# Editing a minibinder against a CHAT domain-containing protein

The target is a CHAT domain-containing protein from Psilocybe cubensis.

Target sequence: MVEDESENIQRYAKHANVLMGPKATRRAVLSGLKQHPWVHLACHGRLGDKGQPFRASFELYDKPLTLLDVIRARLPNAEFAFLSACHSASGDANTRDENIHLSAAMQFCGFRSVVGTLWEMNDEDGPTISQEFYRYMFRSSERSPSFTDSAEALNHAVRAMRKAKVPIEHWVMFVHIGA

Starting binder: RPPSLPVILLIRTKRLLLEAADLEEQEEIFREVLGFLRRRLARAGPEERREIRQMIRQLRAVYEEVRRATLQ

A model of the two together, with the target as the first chain:
């Protein structure tokens, strides 16, 4: 799952710094966030209590990374975050709202554009949508990709998945917030 | 405030319908989204059922709007 998604991203983003398994520690991820304006998080996560989106966390190898940790790191160059995180909660109305609040909290952390999920999904959904998303983002070898294209990239990915007959449950949960 | 699922789904669906190649593809998109909503309706509690029924009505209205525009 995570390995497949990483391979799809690396196909289009040659210079991605990849942290997997034992290398995906809180310290290493925070260091990477300070160095790179784009981040893709494909991991299990936990929502915070209602009204506490900064208590949400991502499960890493050693310690959870909370959004509070991220804001404390001070990320002035942050541009784009893709959150392909699996959370334990189902897709009921409360869970959907809290996942939207998580994505909005990432904007407060400095990420101008965020793609996130509304509910926990199959391990296969992340790699498929990521592939089409980044294919669009890196479509031109002559122009640097811009985070301002992320809404269009998501639309492209959704359309590609539908054309390939992927069930709607596998792509409808991805949302874009921000620029 | 970030948008809710009903808003997101309807906006995405209308965009898919407007970008459809023909009336056949519009109908396919409509049936696909309607099928999704019906599957969720079957598992929904009372409050979510009311929300989903409203979404289905709005989906039909959007579909008819786009279909009529295409026929002109």
């Amino acid at each position: 799952m995570v390995e497949d998604e990483s391979e799809n991203i690396q196909r289009y983003a040659k210079h991605a710094n990849v942290l997997m398994g034992p290398k995906a520690t809180r310290r290493a991820v925070l260091s990477g966030l300070k160095q790179h304006p784009w981040v893709h998080l494909a991991c299990h996560g936990r929502l915070g209590d209602k009204g506490q989106p900064f208590r949400a966390s991502f499960e890493l190898y050693d310690k959870p990374l909370t959004l509070l940790d991220v804001i404390r790191a001070r990320l002035p160059n942050a541009e784009f975050a893709f959150l392909s995180a699996c959370h334990s909660a189902s897709g009921d109305a409360n869970t959907r709202d809290e996942n939207i609040h998580l994505s909005a909290a990432m904007q407060f952390c400095g990420f101008r554009s965020v793609v996130g999920t509304l509910w926990e999904m199959n391990d296969e959904d992340g790699p498929t949508i990521s592939q089409e998303f980044y294919r669009y983002m890196f479509r031109s070898s002559e122009r640097s990709p811009s985070f301002t294209d992320s809404a269009e990239a998501l639309n492209h990915a959704v359309r590609a998945m539908r054309k390939a007959k992927v069930p709607i449950e596998h792509w409808v949960m991805f949302v874009h917030i921000g620029a | 405030r970030p948008p809710s699922l009903p808003v997101i789904l309807l906006i995405r669906t209308k965009r898919l319908l407007l970008e459809a190649a023909d009336l056949e593809e519009q109908e396919e998109i409509f049936r696909e989204v309607l099928g999704f909503l019906r599957r969720r309706l079957a598992r929904a509690g009372p409050e979510e059922r009311r929300e989903i029924r409203q979404m289905i009505r709005q989906l039909r209205a959007v579909y008819e709007e786009v279909r009529r525009a295409t026929l002109q």

All structures and binding changes here are computed predictions, not measurements.

## 1. Glu51→Asp

The starting binder is the first reference, the design a variant must beat. Its Glu51, in helix 3, forms a salt bridge with target Arg96. How does binding shift, if at all, with Glu51→Asp?

Prediction: It hardly shifts, so the reference stays. Aspartate keeps the bridge, suggesting that a shorter acid serves about equally well.

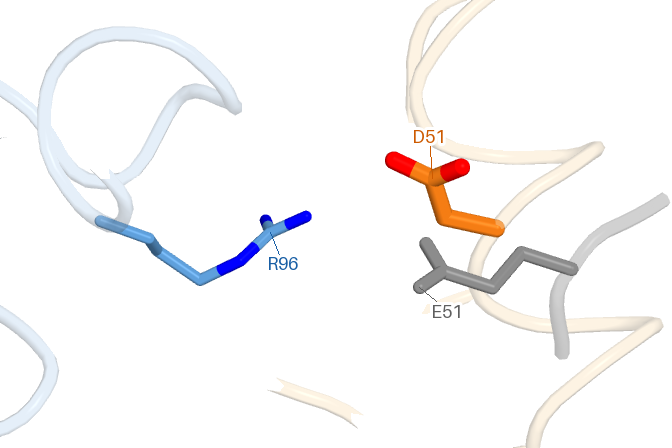
Glu51→Asp beside target Arg96, with the old side chain gray, the new one orange and the target residue blue. Dashes in these pictures mark polar contacts in a single prediction; the text follows the consensus of the predictions, so the two can differ.

## 2. Glu19→Ser + Glu24→Ala

Binder Glu19, in helix 1, lies against target Arg159 in a salt bridge, while binder Glu24, in helix 2, has no lasting target contact. True or false: Glu19→Ser + Glu24→Ala changes binding very little.

Prediction: False; modelled binding improves, and this variant becomes the reference. Ser19 still touches target Arg159 but trades the bridge for a hydrogen bond to target Asn155. Elsewhere, binder Pro2 gains contact with target His101, and binder Leu5 and Ile8 with target Ile100. The small hydroxyl may suit the asparagine's amide, but neither edit can be credited alone.

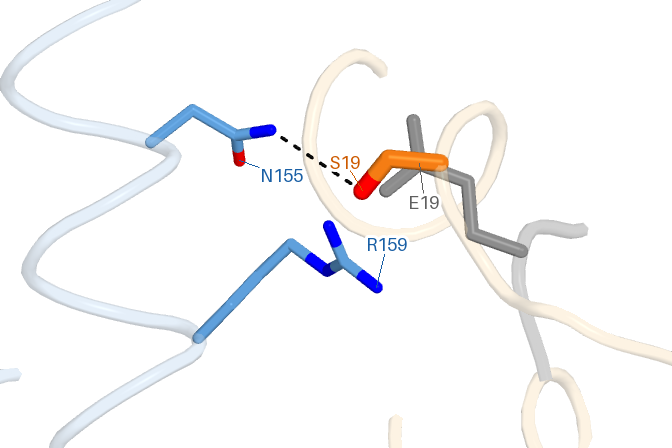
Glu19→Ser with target Asn155 and Arg159.

## 3. Leu16→Ile

Binder Leu16, in helix 1, nestles against target Val158, Arg159 and Trp171, and its backbone hydrogen-bonds to target Asn155. How does Leu16→Ile change affinity?

Prediction: It probably lowers it sharply, and the edit is dropped. The binder can no longer be placed reliably on the target. Isoleucine matches leucine in size but branches nearer the backbone, so shape seems to matter here beyond hydrophobicity.

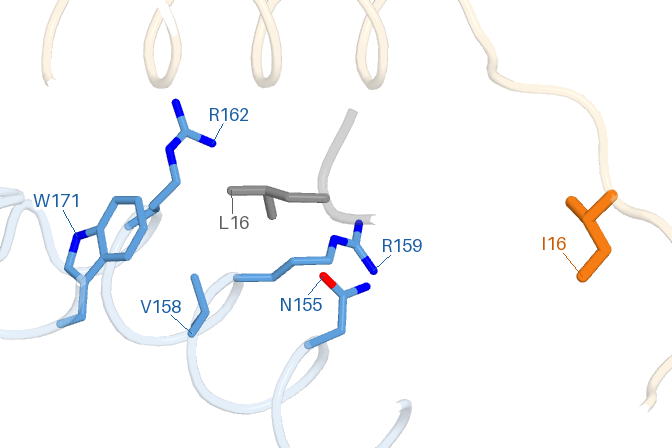
Leu16→Ile among target Asn155, Val158, Arg159, Arg162 and Trp171.

## 4. Glu28→Gln

Binder Glu28, in helix 2, only grazes target Arg162. Does Glu28→Gln make a better binder, a worse one or an equivalent?

Prediction: An equivalent, leaving the reference unchanged. Glutamine's contact with that arginine is just as faint, so the negative charge probably contributes little.

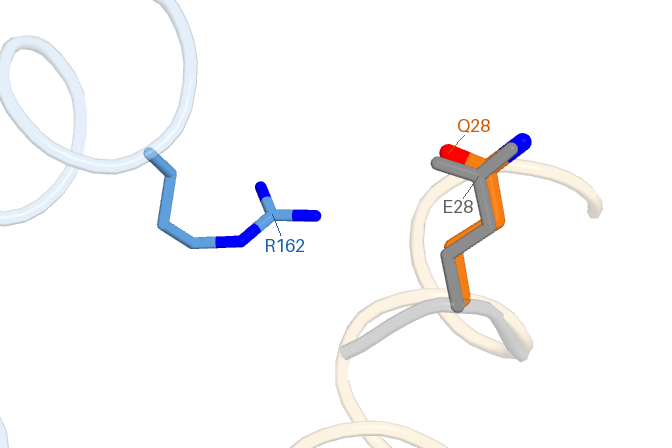
Glu28→Gln near target Arg162.

## 5. Pro46→Gly

Binder Pro46, in helix 3, makes no consistent contact with the target. Is Pro46→Gly a help, a hindrance or neither?

Prediction: Neither, really, and proline stays. Glycine also finds no partner, which may explain why a far more flexible residue is tolerated. Binder Pro2 loses touch with target His101 at no evident cost.

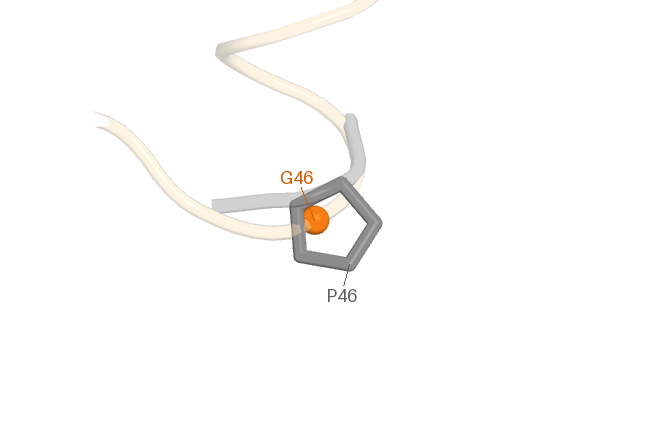
Pro46→Gly, with no target residue close enough to draw.

## 6. Ser19→Asp

Binder Ser19 hydrogen-bonds to target Asn155 and rests against target Arg159. Which way, if any, does Ser19→Asp shift binding?

Prediction: Computed binding shifts downward, so serine remains. Aspartate restores a salt bridge to Arg159 but loses the hydrogen bond. Binder Ile8, Arg12 and Arg15 also lose packing against target Ile177, Val172 and Ala151, respectively. Together with variant 2, this suggests that bonding to Asn155 suits the position better than pairing charges with Arg159.

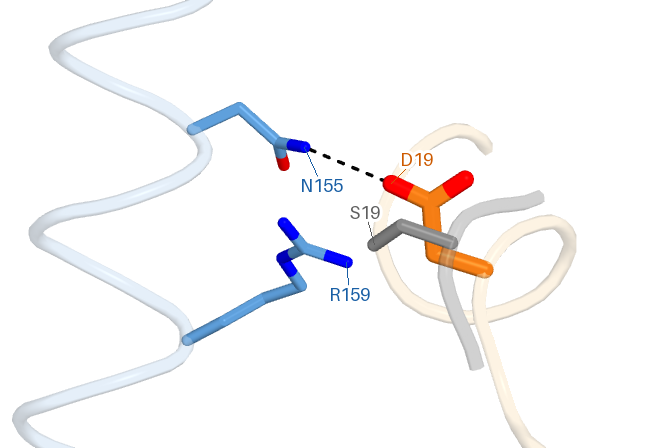
Ser19→Asp with target Asn155 and Arg159.

## 7. Arg12→Tyr + Arg40→His

Binder Arg12, in helix 1, leans on target Trp171 and Val172 and hydrogen-bonds to the target backbone at Val172 and Phe174. Binder Arg40, in helix 2, bonds to the backbone of target Gly91, near the like charge of target Arg96. True or false: Arg12→Tyr + Arg40→His changes binding very little.

Prediction: False; modelled binding deteriorates severely, and neither edit is kept. No dependable arrangement of the complex emerges. The rings probably cannot reproduce arginine's long reach to backbone carbonyls, though either edit or both could be responsible.

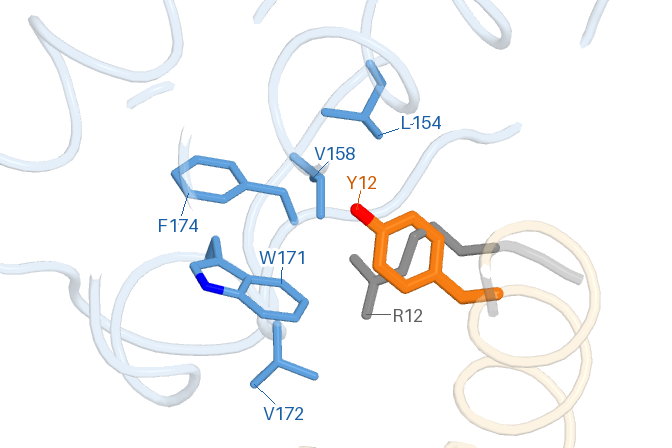
Arg12→Tyr among target Leu154, Val158, Trp171, Val172 and Phe174.

## 8. Leu16→Thr + Ser19→Arg

Binder Leu16 and Ser19 both engage target Asn155 and Arg159, and the leucine also meets target Val158 and Trp171. How does Leu16→Thr + Ser19→Arg change affinity?

Prediction: It probably lowers it greatly, so the reference stands. The binder's placement is too uncertain to show new contacts. Threonine offers less hydrophobic surface and branches like isoleucine, while the new arginine may repel target Arg159, but these effects cannot be separated.

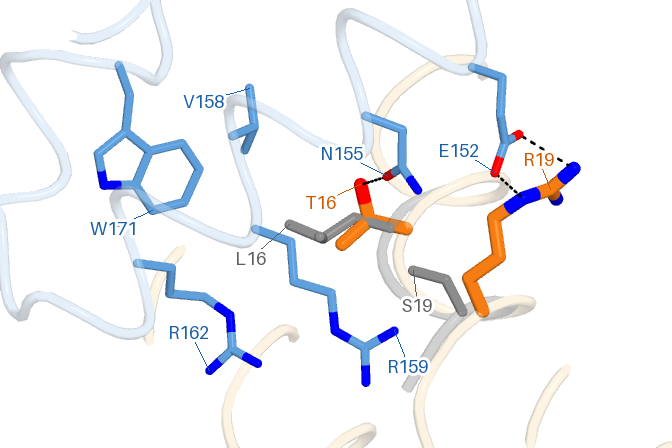
Leu16→Thr + Ser19→Arg with target Glu152, Asn155, Val158, Arg159, Arg162 and Trp171.

## 9. Ile29→Trp

Binder Ile29, in helix 2, sits against target Arg162. Is the Ile29→Trp variant better, worse or equivalent?

Prediction: A far worse binder is expected, and isoleucine stays. The complex has no trustworthy geometry. Plausibly, the bulky indole does not fit the space beside that arginine.

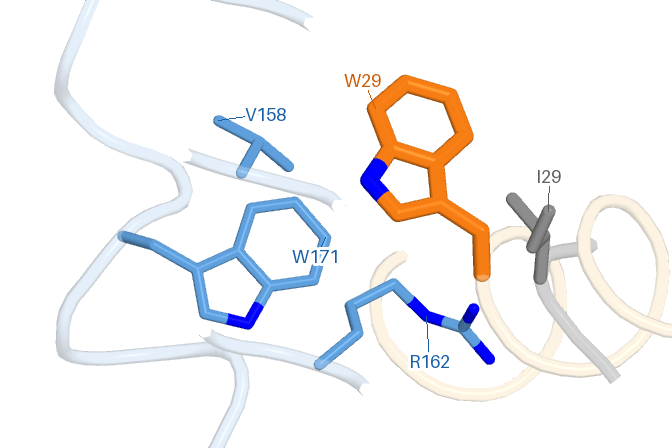
Ile29→Trp with target Val158, Arg162 and Trp171.

## 10. Ile8→Leu

Binder Ile8, in helix 1, touches a hydrophobic patch of target Ile100, Val175 and Ile177. What is the verdict on Ile8→Leu: help, hindrance or neither?

Prediction: A help, making this the new reference. Leucine meets the same patch, while neighbouring binder Leu9 now reaches target Leu118 and binder Pro2 leaves target His101. The unchanged partners do not explain the gain, though leucine's shape or stronger helix preference may seat the helix better.

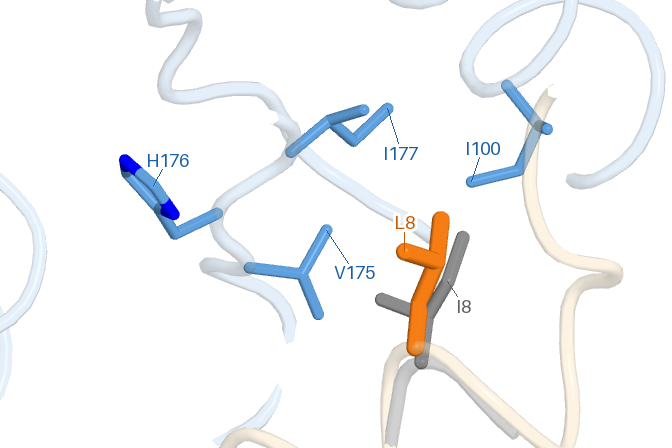
Ile8→Leu with target Ile100, Val175, His176 and Ile177.

## 11. Leu9→Phe

Binder Leu9, in helix 1, contacts target Leu118. How does binding shift, if at all, with Leu9→Phe?

Prediction: Computed binding shifts upward, and the edit joins the reference. Phenylalanine keeps that contact and extends to target Trp119 and Val172. Its broad ring likely covers hydrophobic surface that leucine cannot reach.

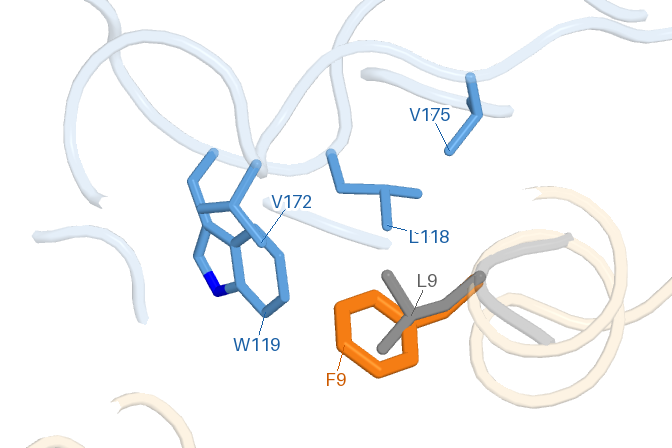
Leu9→Phe with target Leu118, Trp119, Val172 and Val175.

## 12. Leu16→Ala

Binder Leu16 still lies against target Val158, Arg159 and Trp171, with its backbone bonded to target Asn155. True or false: Leu16→Ala changes binding very little.

Prediction: False; expected binding falls steeply, so leucine stays. Alanine merely brushes target Asn155 and Arg162, and target Ile168 now touches binder Glu32 instead of binder Val33. A methyl group probably leaves the site underfilled. Given the isoleucine result, both leucine's bulk and its shape appear necessary.

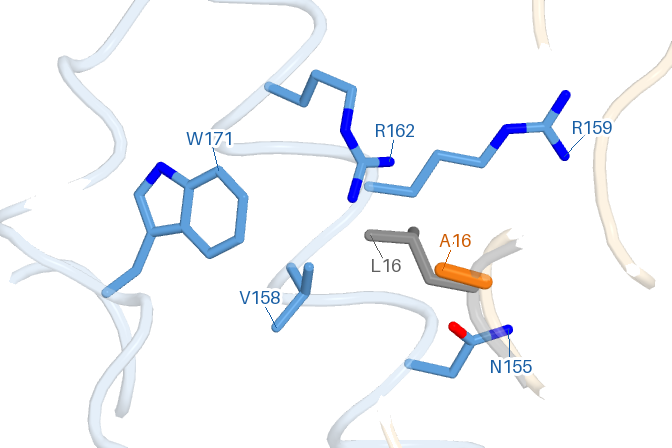
Leu16→Ala among target Asn155, Val158, Arg159, Arg162 and Trp171.

## 13. Leu5→Pro

Binder Leu5, early in helix 1, touches target Arg96 and Leu118. How does Leu5→Pro change affinity?

Prediction: It probably raises it, and this variant becomes the reference. Proline keeps target Arg96, gives up Leu118 and gains Asp97 and Ile100. Proline often breaks helices but is tolerated in their first turn, so here it may steady the helix start while fitting compactly against the target.

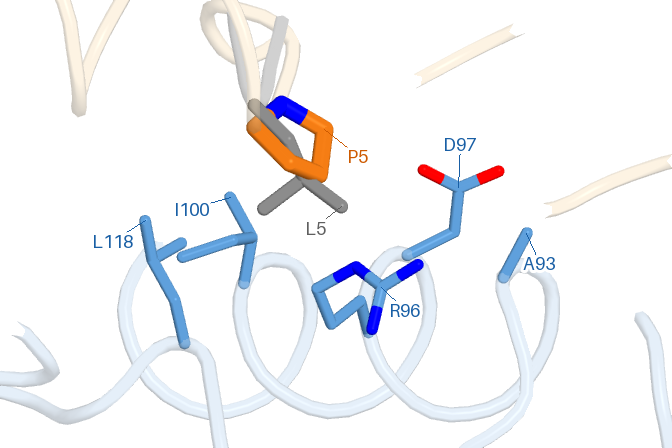
Leu5→Pro with target Ala93, Arg96, Asp97, Ile100 and Leu118.

## 14. Glu47→Gln

Binder Glu47, in helix 3, scarcely reaches target Ala93. Does Glu47→Gln give a better, worse or equivalent binder?

Prediction: An equivalent one, so the edit is not carried forward. Glutamine settles more closely against the alanine, but this small contact apparently adds little.

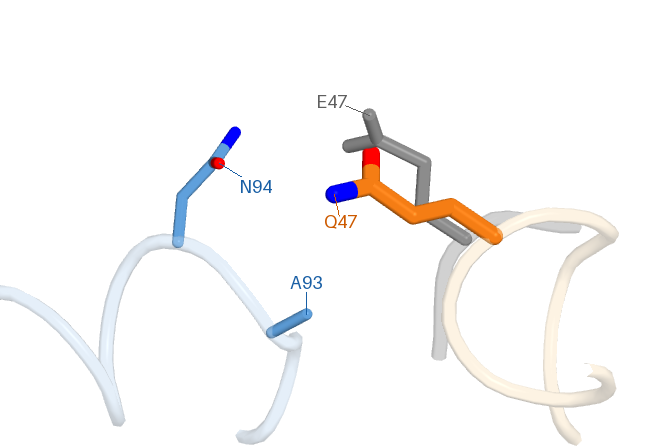
Glu47→Gln near target Ala93 and Asn94.

## 15. Ile11→Arg

Binder Ile11, in helix 1, has no regular partner on the target. Is Ile11→Arg a help, a hindrance or neither?

Prediction: Neither, and the reference holds. Arginine finds no partner either, so the added charge presumably stays clear of the interface.

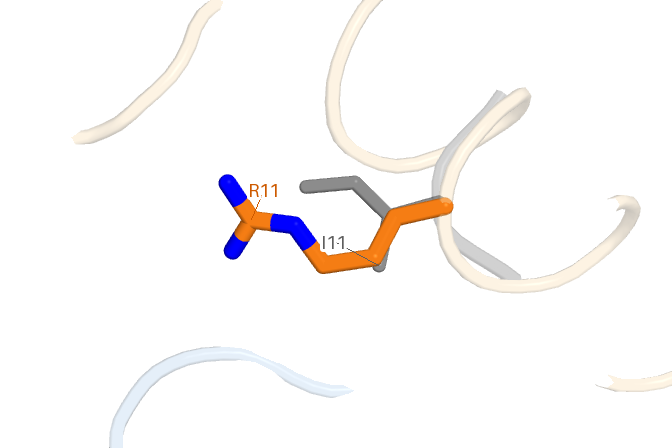
Ile11→Arg, with no target residue near enough to show.

## The resulting design

The best design carries Leu5→Pro + Ile8→Leu + Leu9→Phe + Glu19→Ser + Glu24→Ala. It is predicted to bind far better than the start, with a confidently modelled interface.

Final binder: RPPSPPVLFLIRTKRLLLSAADLAEQEEIFREVLGFLRRRLARAGPEERREIRQMIRQLRAVYEEVRRATLQ

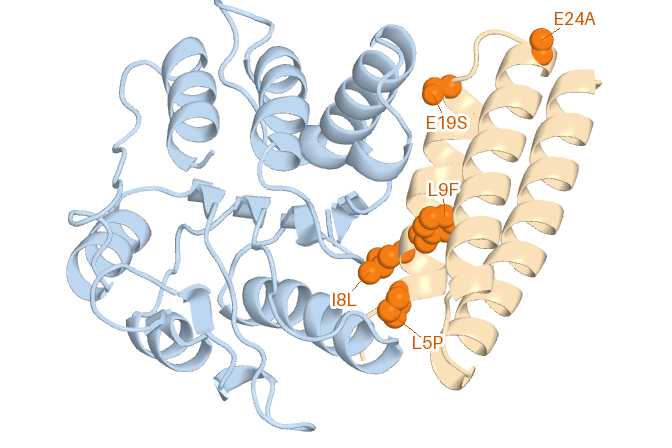
The final complex, with the target pale blue, the binder pale orange and the side chains that differ from the start as orange spheres.

## What this target wants

The predictions favor a closely fitted helix 1. That means binder Pro5 against target Arg96, Asp97 and Ile100; binder Leu8 on target Ile100, Val175 and Ile177; and an aromatic binder Phe9 over target Leu118, Trp119 and Val172. Further along, they favor leucine specifically at binder position 16, beside target Val158 and Trp171, and a small hydrogen-bonding serine at 19, facing target Asn155. Binder Arg12, which bonds to the target backbone, looks worth keeping, though it is edited only together with Arg40.

On helix 2, they favor keeping binder Ile29 against target Arg162. Binder Val33 and Phe36 add hydrophobic contact around target Ile168. Salt bridges join binder Glu25 and Glu32 to target Arg162, binder Arg39 to target Glu169, and binder Glu48 and Glu51 on helix 3 to target Arg96. Of these supporting positions only 51 is tested, and it accepts either acid.

The predictions argue against shrinking position 16 or branching it near the backbone, aspartate at 19, tryptophan at 29, and Arg12→Tyr + Arg40→His. The edits tried at binder positions 11, 28, 46 and 47, on or beyond the rim of the interface, make little predicted difference.